Q: The target is an anti-sigma-factor antagonist, with this sequence: MGVDYRANYGIGFKVNLNSDDCDFHLGEHLEDVLYDTHYRYFRVGCGNYTGEDDDYFVILGSVGDLSNLKELGEELKSFLLEKQLISEDQEADLVGGLYIY

The starting minibinder is: SSSDDDEEIERFARFIIRILRDLVEEDDEVSEEDVKVSEEYIDGKKAIQIFVTKKVGKALLRRIKETGDPEIKRVLNILFPGADEELIEALLNN

A model of the two together, with the target as the first chain:
Amino acid sequence: MGVDYRANYGIGFKVNLNSDDCDFHLGEHLEDVLYDTHYRYFRVGCGNYTGEDDDYFVILGSVGDLSNLKELGEELKSFLLEKQLISEDQEADLVGGLYIY
Amino acid sequence: SSSDDDEEIERFARFIIRILRDLVEEDDEVSEEDVKVSEEYIDGKKAIQIFVTKKVGKALLRRIKETGDPEIKRVLNILFPGADEELIEALLNN
Repeated sequence: MGVDYRANYGIGFKVNLNSDDCDFHLGEHLEDVLYDTHYRYFRVGCGNYTGEDDDYFVILGSVGDLSNLKELGEELKSFLLEKQLISEDQEADLVGGLYIY
Repeated sequence: SSSDDDEEIERFARFIIRILRDLVEEDDEVSEEDVKVSEEYIDGKKAIQIFVTKKVGKALLRRIKETGDPEIKRVLNILFPGADEELIEALLNN
């Protein structure tokens, strides 16, 4: 059986950069930005094998405590806005990515 | 061999994609932009990614409640592993 898969899902945001000067290293940038945080990220390809136009999503590291999920989502939003990774008009949503290999 | 692996990867992905595309066609709340599929090759091996929104999760739950279809339930569990049905419904409700 040669098929494995991983699923990433959570409450989070799609990364939305206002500048094209960061796009070639976004994965490395996110590794730096999210260092020492409990946030996670995952990537979804756009069909371009170069990876230039991949979508990235940053999500809460856990969804097990529903009682303060709204507060945690607002903290993530503030963090990502400070890092200039999203726009003010974005709201947290549930997103999921499945990787089959 | 890698050729056999690619066929199994494609077959598994086609099973999931077929169910998701049926949702887009049949469910008024799900649109084409709620499902994205991409293909990559890493070191000559095929990998397939599938992105879904919460609208897809809601539609899968509706279909499970309506039909009890074990294939639909399997796809939901593949996309949201480790979450029980109560947690999934709480995350999906607005």

A: Every structure and outcome here is a computed prediction, with no binding measurements behind it.

Q: The first step changes the binder with I48Y and K54R. Ile48 pairs backbones with the target's Ile100, while Lys54 does so with Leu94 and salt-bridges Asp93. Would binding suffer?

A: No, predicted binding improves greatly, and this becomes the parent. Those bonds persist, Tyr48 adds packing against the target's Ile100, and the binder's Ile16 reaches its Leu98. Extra nonpolar contact may explain the gain, though neither change is isolated.

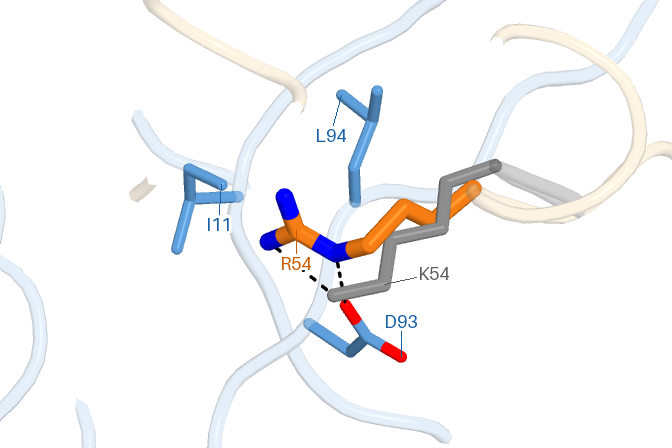
K54R near the target's Asp93 and Leu94, with the old side chain gray, the new one orange and target residues blue. Only one of the repeated predictions is pictured each time, with dashes for its possible hydrogen bonds; the description keeps to bonds found in a majority of the models.

Q: Lys36 touches the target's Val44 and salt-bridges Asp55; Leu79 rests on its Leu98. Would K36F with L79A strengthen the grip?

A: No, the predicted grip is far weaker, with no reliable placement of the binder. Losing both a charge pair and nonpolar bulk is a plausible cause.

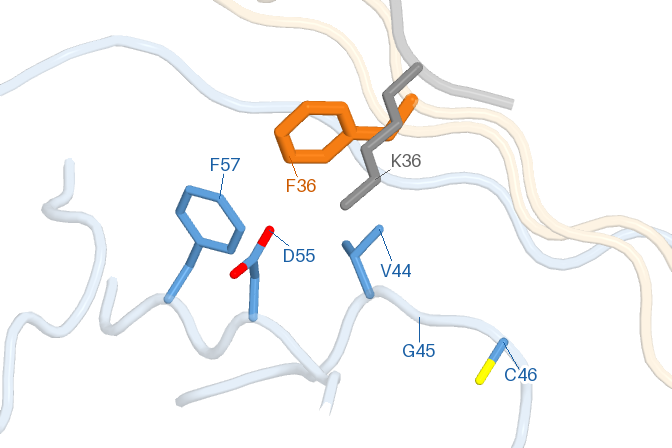
K36F near the target's Val44 and Asp55.

Q: Glu8 touches the target's Val3, and Ala47 its Tyr99. With E8V and A47G, would binding get stronger?

A: No, it is predicted to weaken. Val8 still meets the target's Val3, but Gly47 loses Tyr99 and only grazes Ile100. Glycine may also loosen the binder's strand.

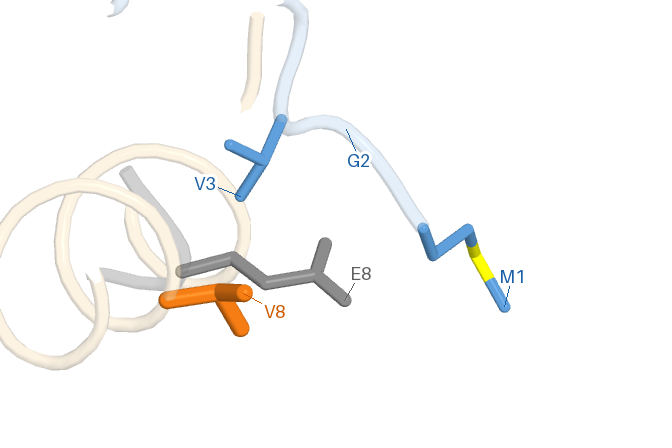
E8V beside the target's Val3.

Q: Phe12 covers the target's Val3, Tyr5 and Ile100; Ile50 packs and pairs backbones with its Leu98. If we make F12I and I50N, do we lose affinity?

A: Yes, predicted affinity falls sharply, and no dependable pose emerges. This greasy patch probably suits neither a smaller side chain nor a polar one.

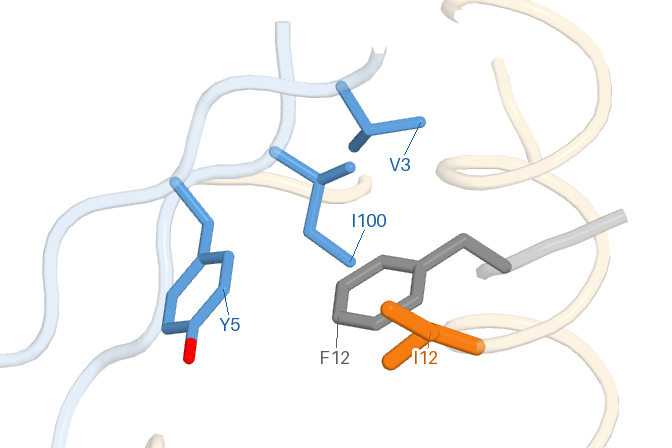
F12I overlaid on the parent's pose, near the target's Val3, Tyr5 and Ile100.

Q: Val52 packs and pairs backbones with the target's Gly96. Is V52K neutral when combined with F12D, which replaces that same aromatic ring?

A: No, the pair is predicted to be highly detrimental. The binder shifts, Asp12 merely brushes the target's Tyr5, and Lys52 loses the backbone bond. Charges likely fit poorly on these nonpolar surfaces.

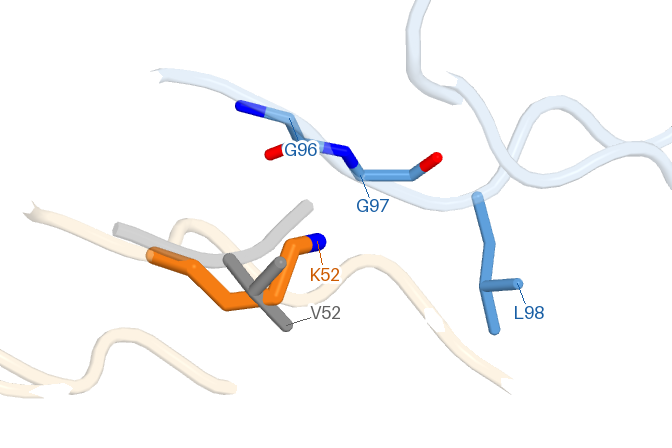
V52K beside the target's Gly96, Gly97 and Leu98.

Q: Ala83 grazes the target's Tyr9, and Ala90 touches its Leu66. Would binding suffer from A83I and A90V?

A: No, modelled binding improves, making this the parent. Ile83 still only skims the target's Tyr9, while Val90 reaches both Leu66 and Leu69. Better filling beside those leucines may help, though Ile83 could contribute.

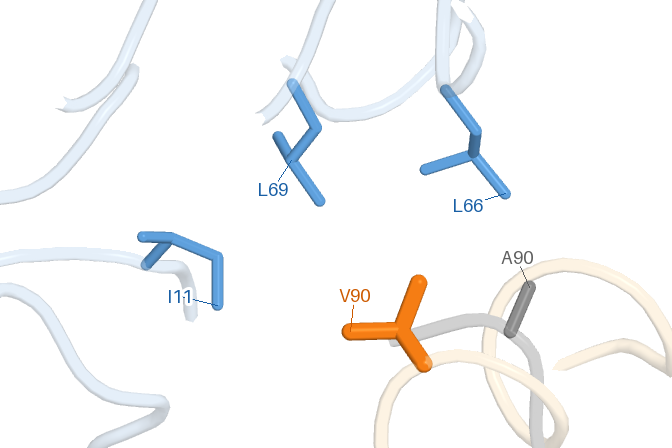
A90V near the target's Ile11, Leu66 and Leu69.

Q: Glu8 lies against the target's Val3, and Phe80 against its Tyr9. Would E8V with F80M strengthen the grip?

A: No, the computed grip weakens greatly. Both contacts survive, but Val90 loses the target's Leu69. Perhaps methionine supports this region less well than a rigid ring.

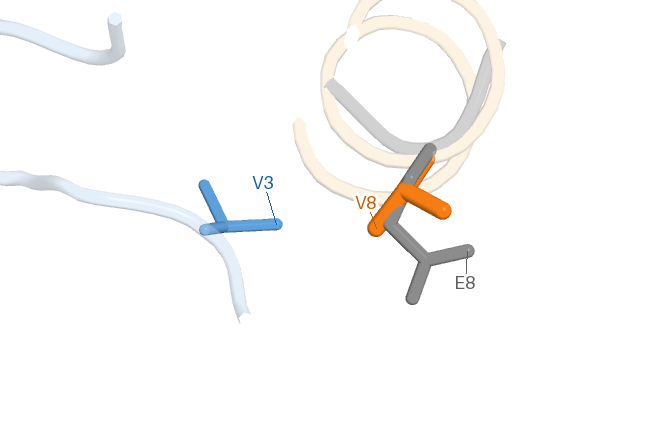
E8V next to the target's Val3.

Q: Phe15 has no steady partner, and Leu79 touches the target's Leu98. With F15M and L79F, would binding get stronger?

A: No, it is predicted to be much weaker. Met15 also lacks a partner and Phe79 keeps the target's Leu98, but the binder's Glu86 and Val90 lose Leu66 and Leu69, respectively. Altered internal packing may displace their helix.

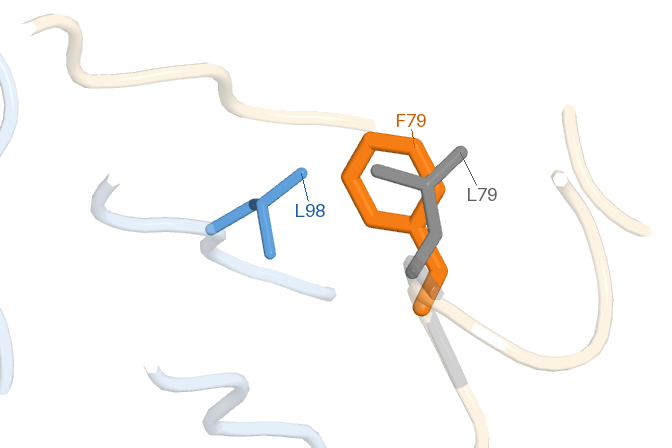
L79F beside the target's Leu98.

Q: Glu8 meets the target's Val3, and Thr53 brushes its Leu94. Do we lose affinity with E8L and T53V?

A: Yes, predicted affinity falls. Both new side chains make only glancing contacts, and the binder's Ser38 loses its hydrogen bond to the target's Gly45. The added hydrophobicity apparently finds little to grip.

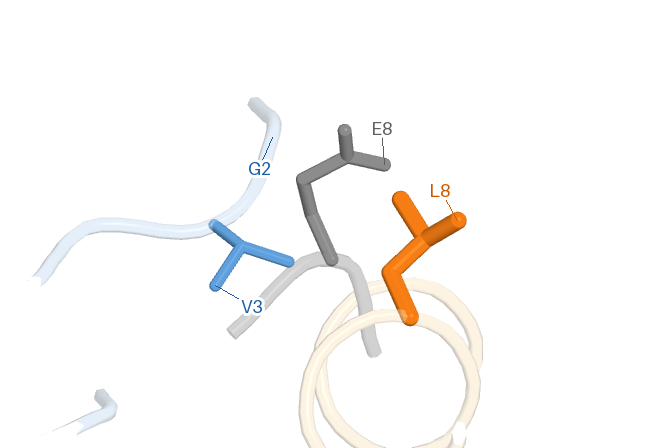
E8L near the target's Gly2 and Val3.

Q: Ile16 sits on the target's Leu98, and Glu86 on its Leu66. Are I16S and E86Q together neutral?

A: No, predicted binding is far worse, and the pose becomes uncertain. Small, polar serine may leave the target's Leu98 poorly covered, although Gln86 could share the blame.

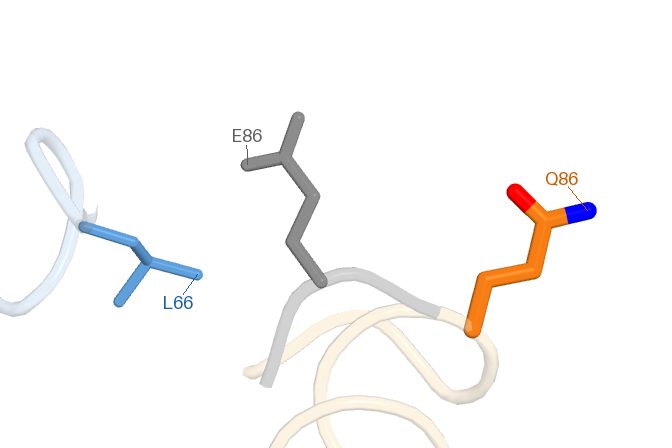
E86Q overlaid on the parent's pose, beside the target's Leu66.

Q: Arg54 engages the target's Asp93 and Leu94, and Leu79 its Leu98. Would binding suffer with R54K and L79F?

A: Yes, severely, in the prediction. The new residues keep those contacts, yet Glu86 and Val90 again lose the target's Leu66 and Leu69. That recurrence casts suspicion on Phe79 without clearing Lys54.

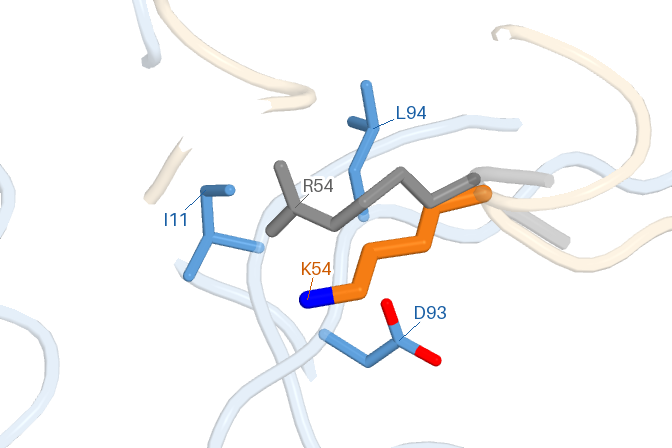
R54K near the target's Asp93 and Leu94.

Q: Ile16 touches the target's Leu98, and Lys36 its Val44 and Asp55. Would I16K with K36R strengthen the grip?

A: No, the modelled grip weakens. Arg36 keeps the salt bridge to the target's Asp55 but loses Val44, and Lys16 finds no lasting partner. Lost nonpolar packing seems the likely cost.

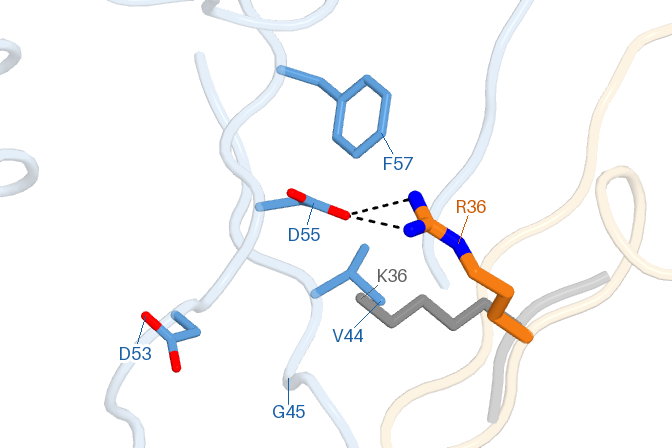
K36R near the target's Val44 and Asp55.

Q: Ile50 lies on the target's Leu98, and Arg54 salt-bridges its Asp93. With I50L and R54L, would binding get stronger?

A: No, it is predicted to weaken greatly. Leu50 keeps the target's Leu98 and Leu54 keeps Leu94, but the salt bridge disappears. That probably matters, as may leucine's lesser preference for strands at position 50.

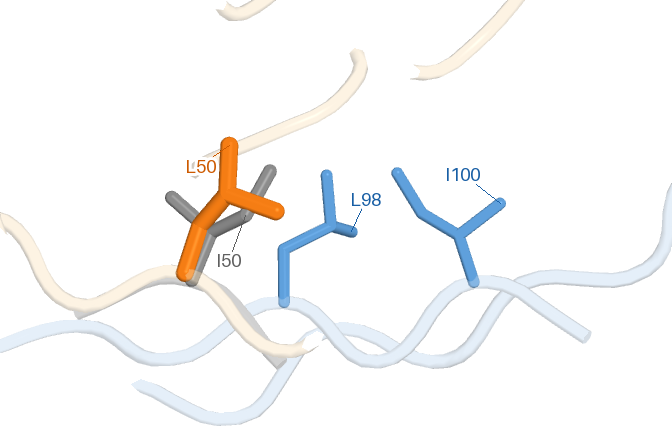
I50L near the target's Leu98 and Ile100.

Q: Glu8 touches the target's Val3, and Ser38 hydrogen-bonds to its Gly45 backbone. If we make E8A and S38A, do we lose affinity?

A: Yes, computed affinity drops steeply, leaving no trustworthy pose. Alanine lacks the hydroxyl for that bond, a possible cause alongside the shortened side chain at position 8.

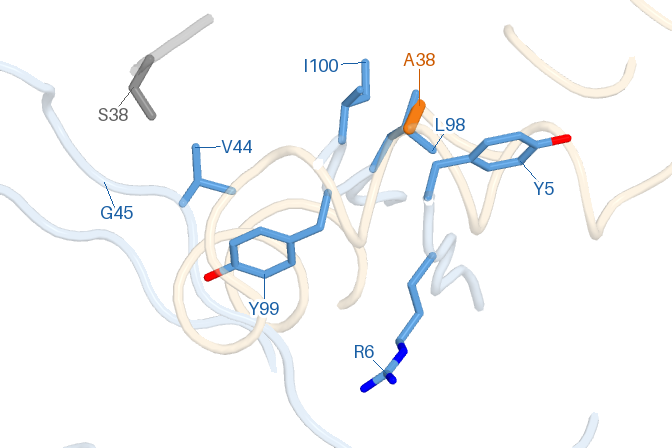
S38A overlaid on the parent's pose, near the target's Val44 and Gly45.

Q: Phe12 spans the target's Val3, Tyr5 and Ile100, and Glu40 salt-bridges its Arg43. Is F12W with E40Q neutral?

A: No, it is predicted to be very damaging. Trp12 keeps the target's Val3 and Tyr5 but misses Ile100, and uncharged Gln40 only grazes Arg43. Both ring fit and charge may matter.

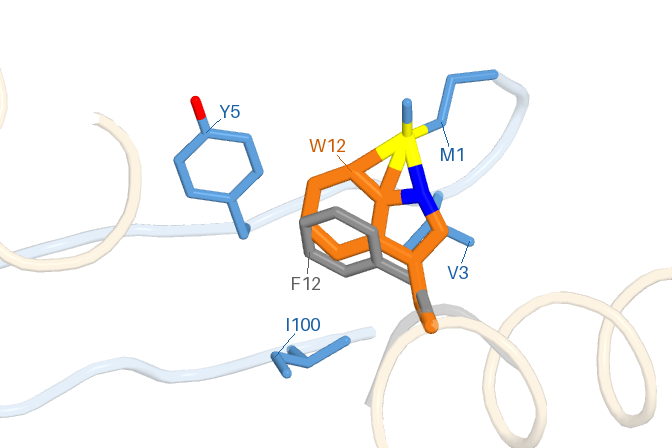
F12W near the target's Val3, Tyr5 and Ile100.

Q: Ile78 touches the target's Tyr5 and Leu98. Pro81 touches its Ala7 and Tyr9, with a backbone hydrogen bond to the latter. Would I78M with P81I make binding suffer?

A: Yes, predicted binding suffers badly, and the binder cannot be placed with confidence. Proline may hold the loop in shape, and flexible methionine may pack less snugly.

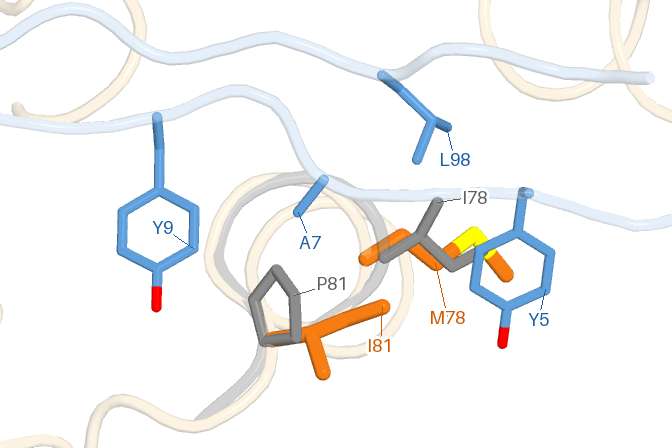
P81I and I78M near the target's Tyr5, Ala7, Tyr9 and Leu98.

Q: Phe51 contacts the target's Val44, Phe57 and Val95, and Phe80 its Tyr9. Would F51V with F80I strengthen the grip?

A: No, the predicted grip is far weaker. Val51 touches the target's Phe42 and Val44 but loses Phe57 and Val95. Ile80 keeps Tyr9, though the binder's Pro81 loses its hydrogen bond. The smaller side chains probably leave gaps.

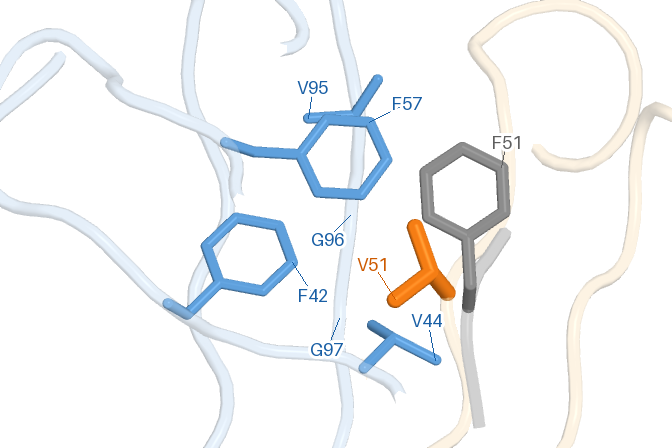
F51V near the target's Phe42, Val44, Phe57 and Val95.

Q: Which design comes out best?

A: The one carrying I48Y, K54R, A83I and A90V, predicted to bind far better than the start: SSSDDDEEIERFARFIIRILRDLVEEDDEVSEEDVKVSEEYIDGKKAYQIFVTRKVGKALLRRIKETGDPEIKRVLNILFPGIDEELIEVLLNN

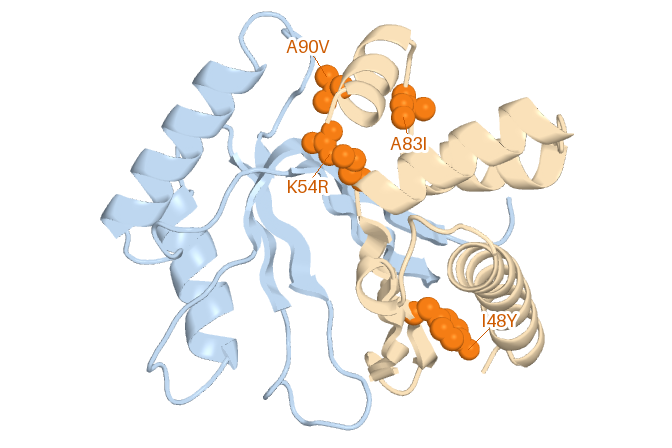
The final complex, with the target pale blue, the binder pale orange and the changed side chains as orange spheres.

Q: What does this target want from a binder?

A: Changes came in pairs, so individual preferences are inferences. The predictions favor a strand whose positions 48, 50 and 52 pair backbones with the target's Ile100, Leu98 and Gly96, using tyrosine, isoleucine and valine.

Around it, they favor nonpolar packing: Phe12 on the target's Val3, Tyr5 and Ile100; Phe51 on its Val44, Phe57 and Val95; Ile16, Ile78 and Leu79 on its Leu98; Phe80 and Pro81 at its Tyr9; and Val90 against its Leu66 and Leu69.

Favored polar anchors join the binder's Lys36, Glu40 and Arg54 to the target's Asp55, Arg43 and Asp93, respectively, and the binder's Ser38 to the target's Gly45 backbone.

The predictions argue against polar or charged residues at binder positions 12, 16, 50 and 52, resizing the phenylalanines or Leu79, swapping Glu8 for a nonpolar residue, and removing those anchors.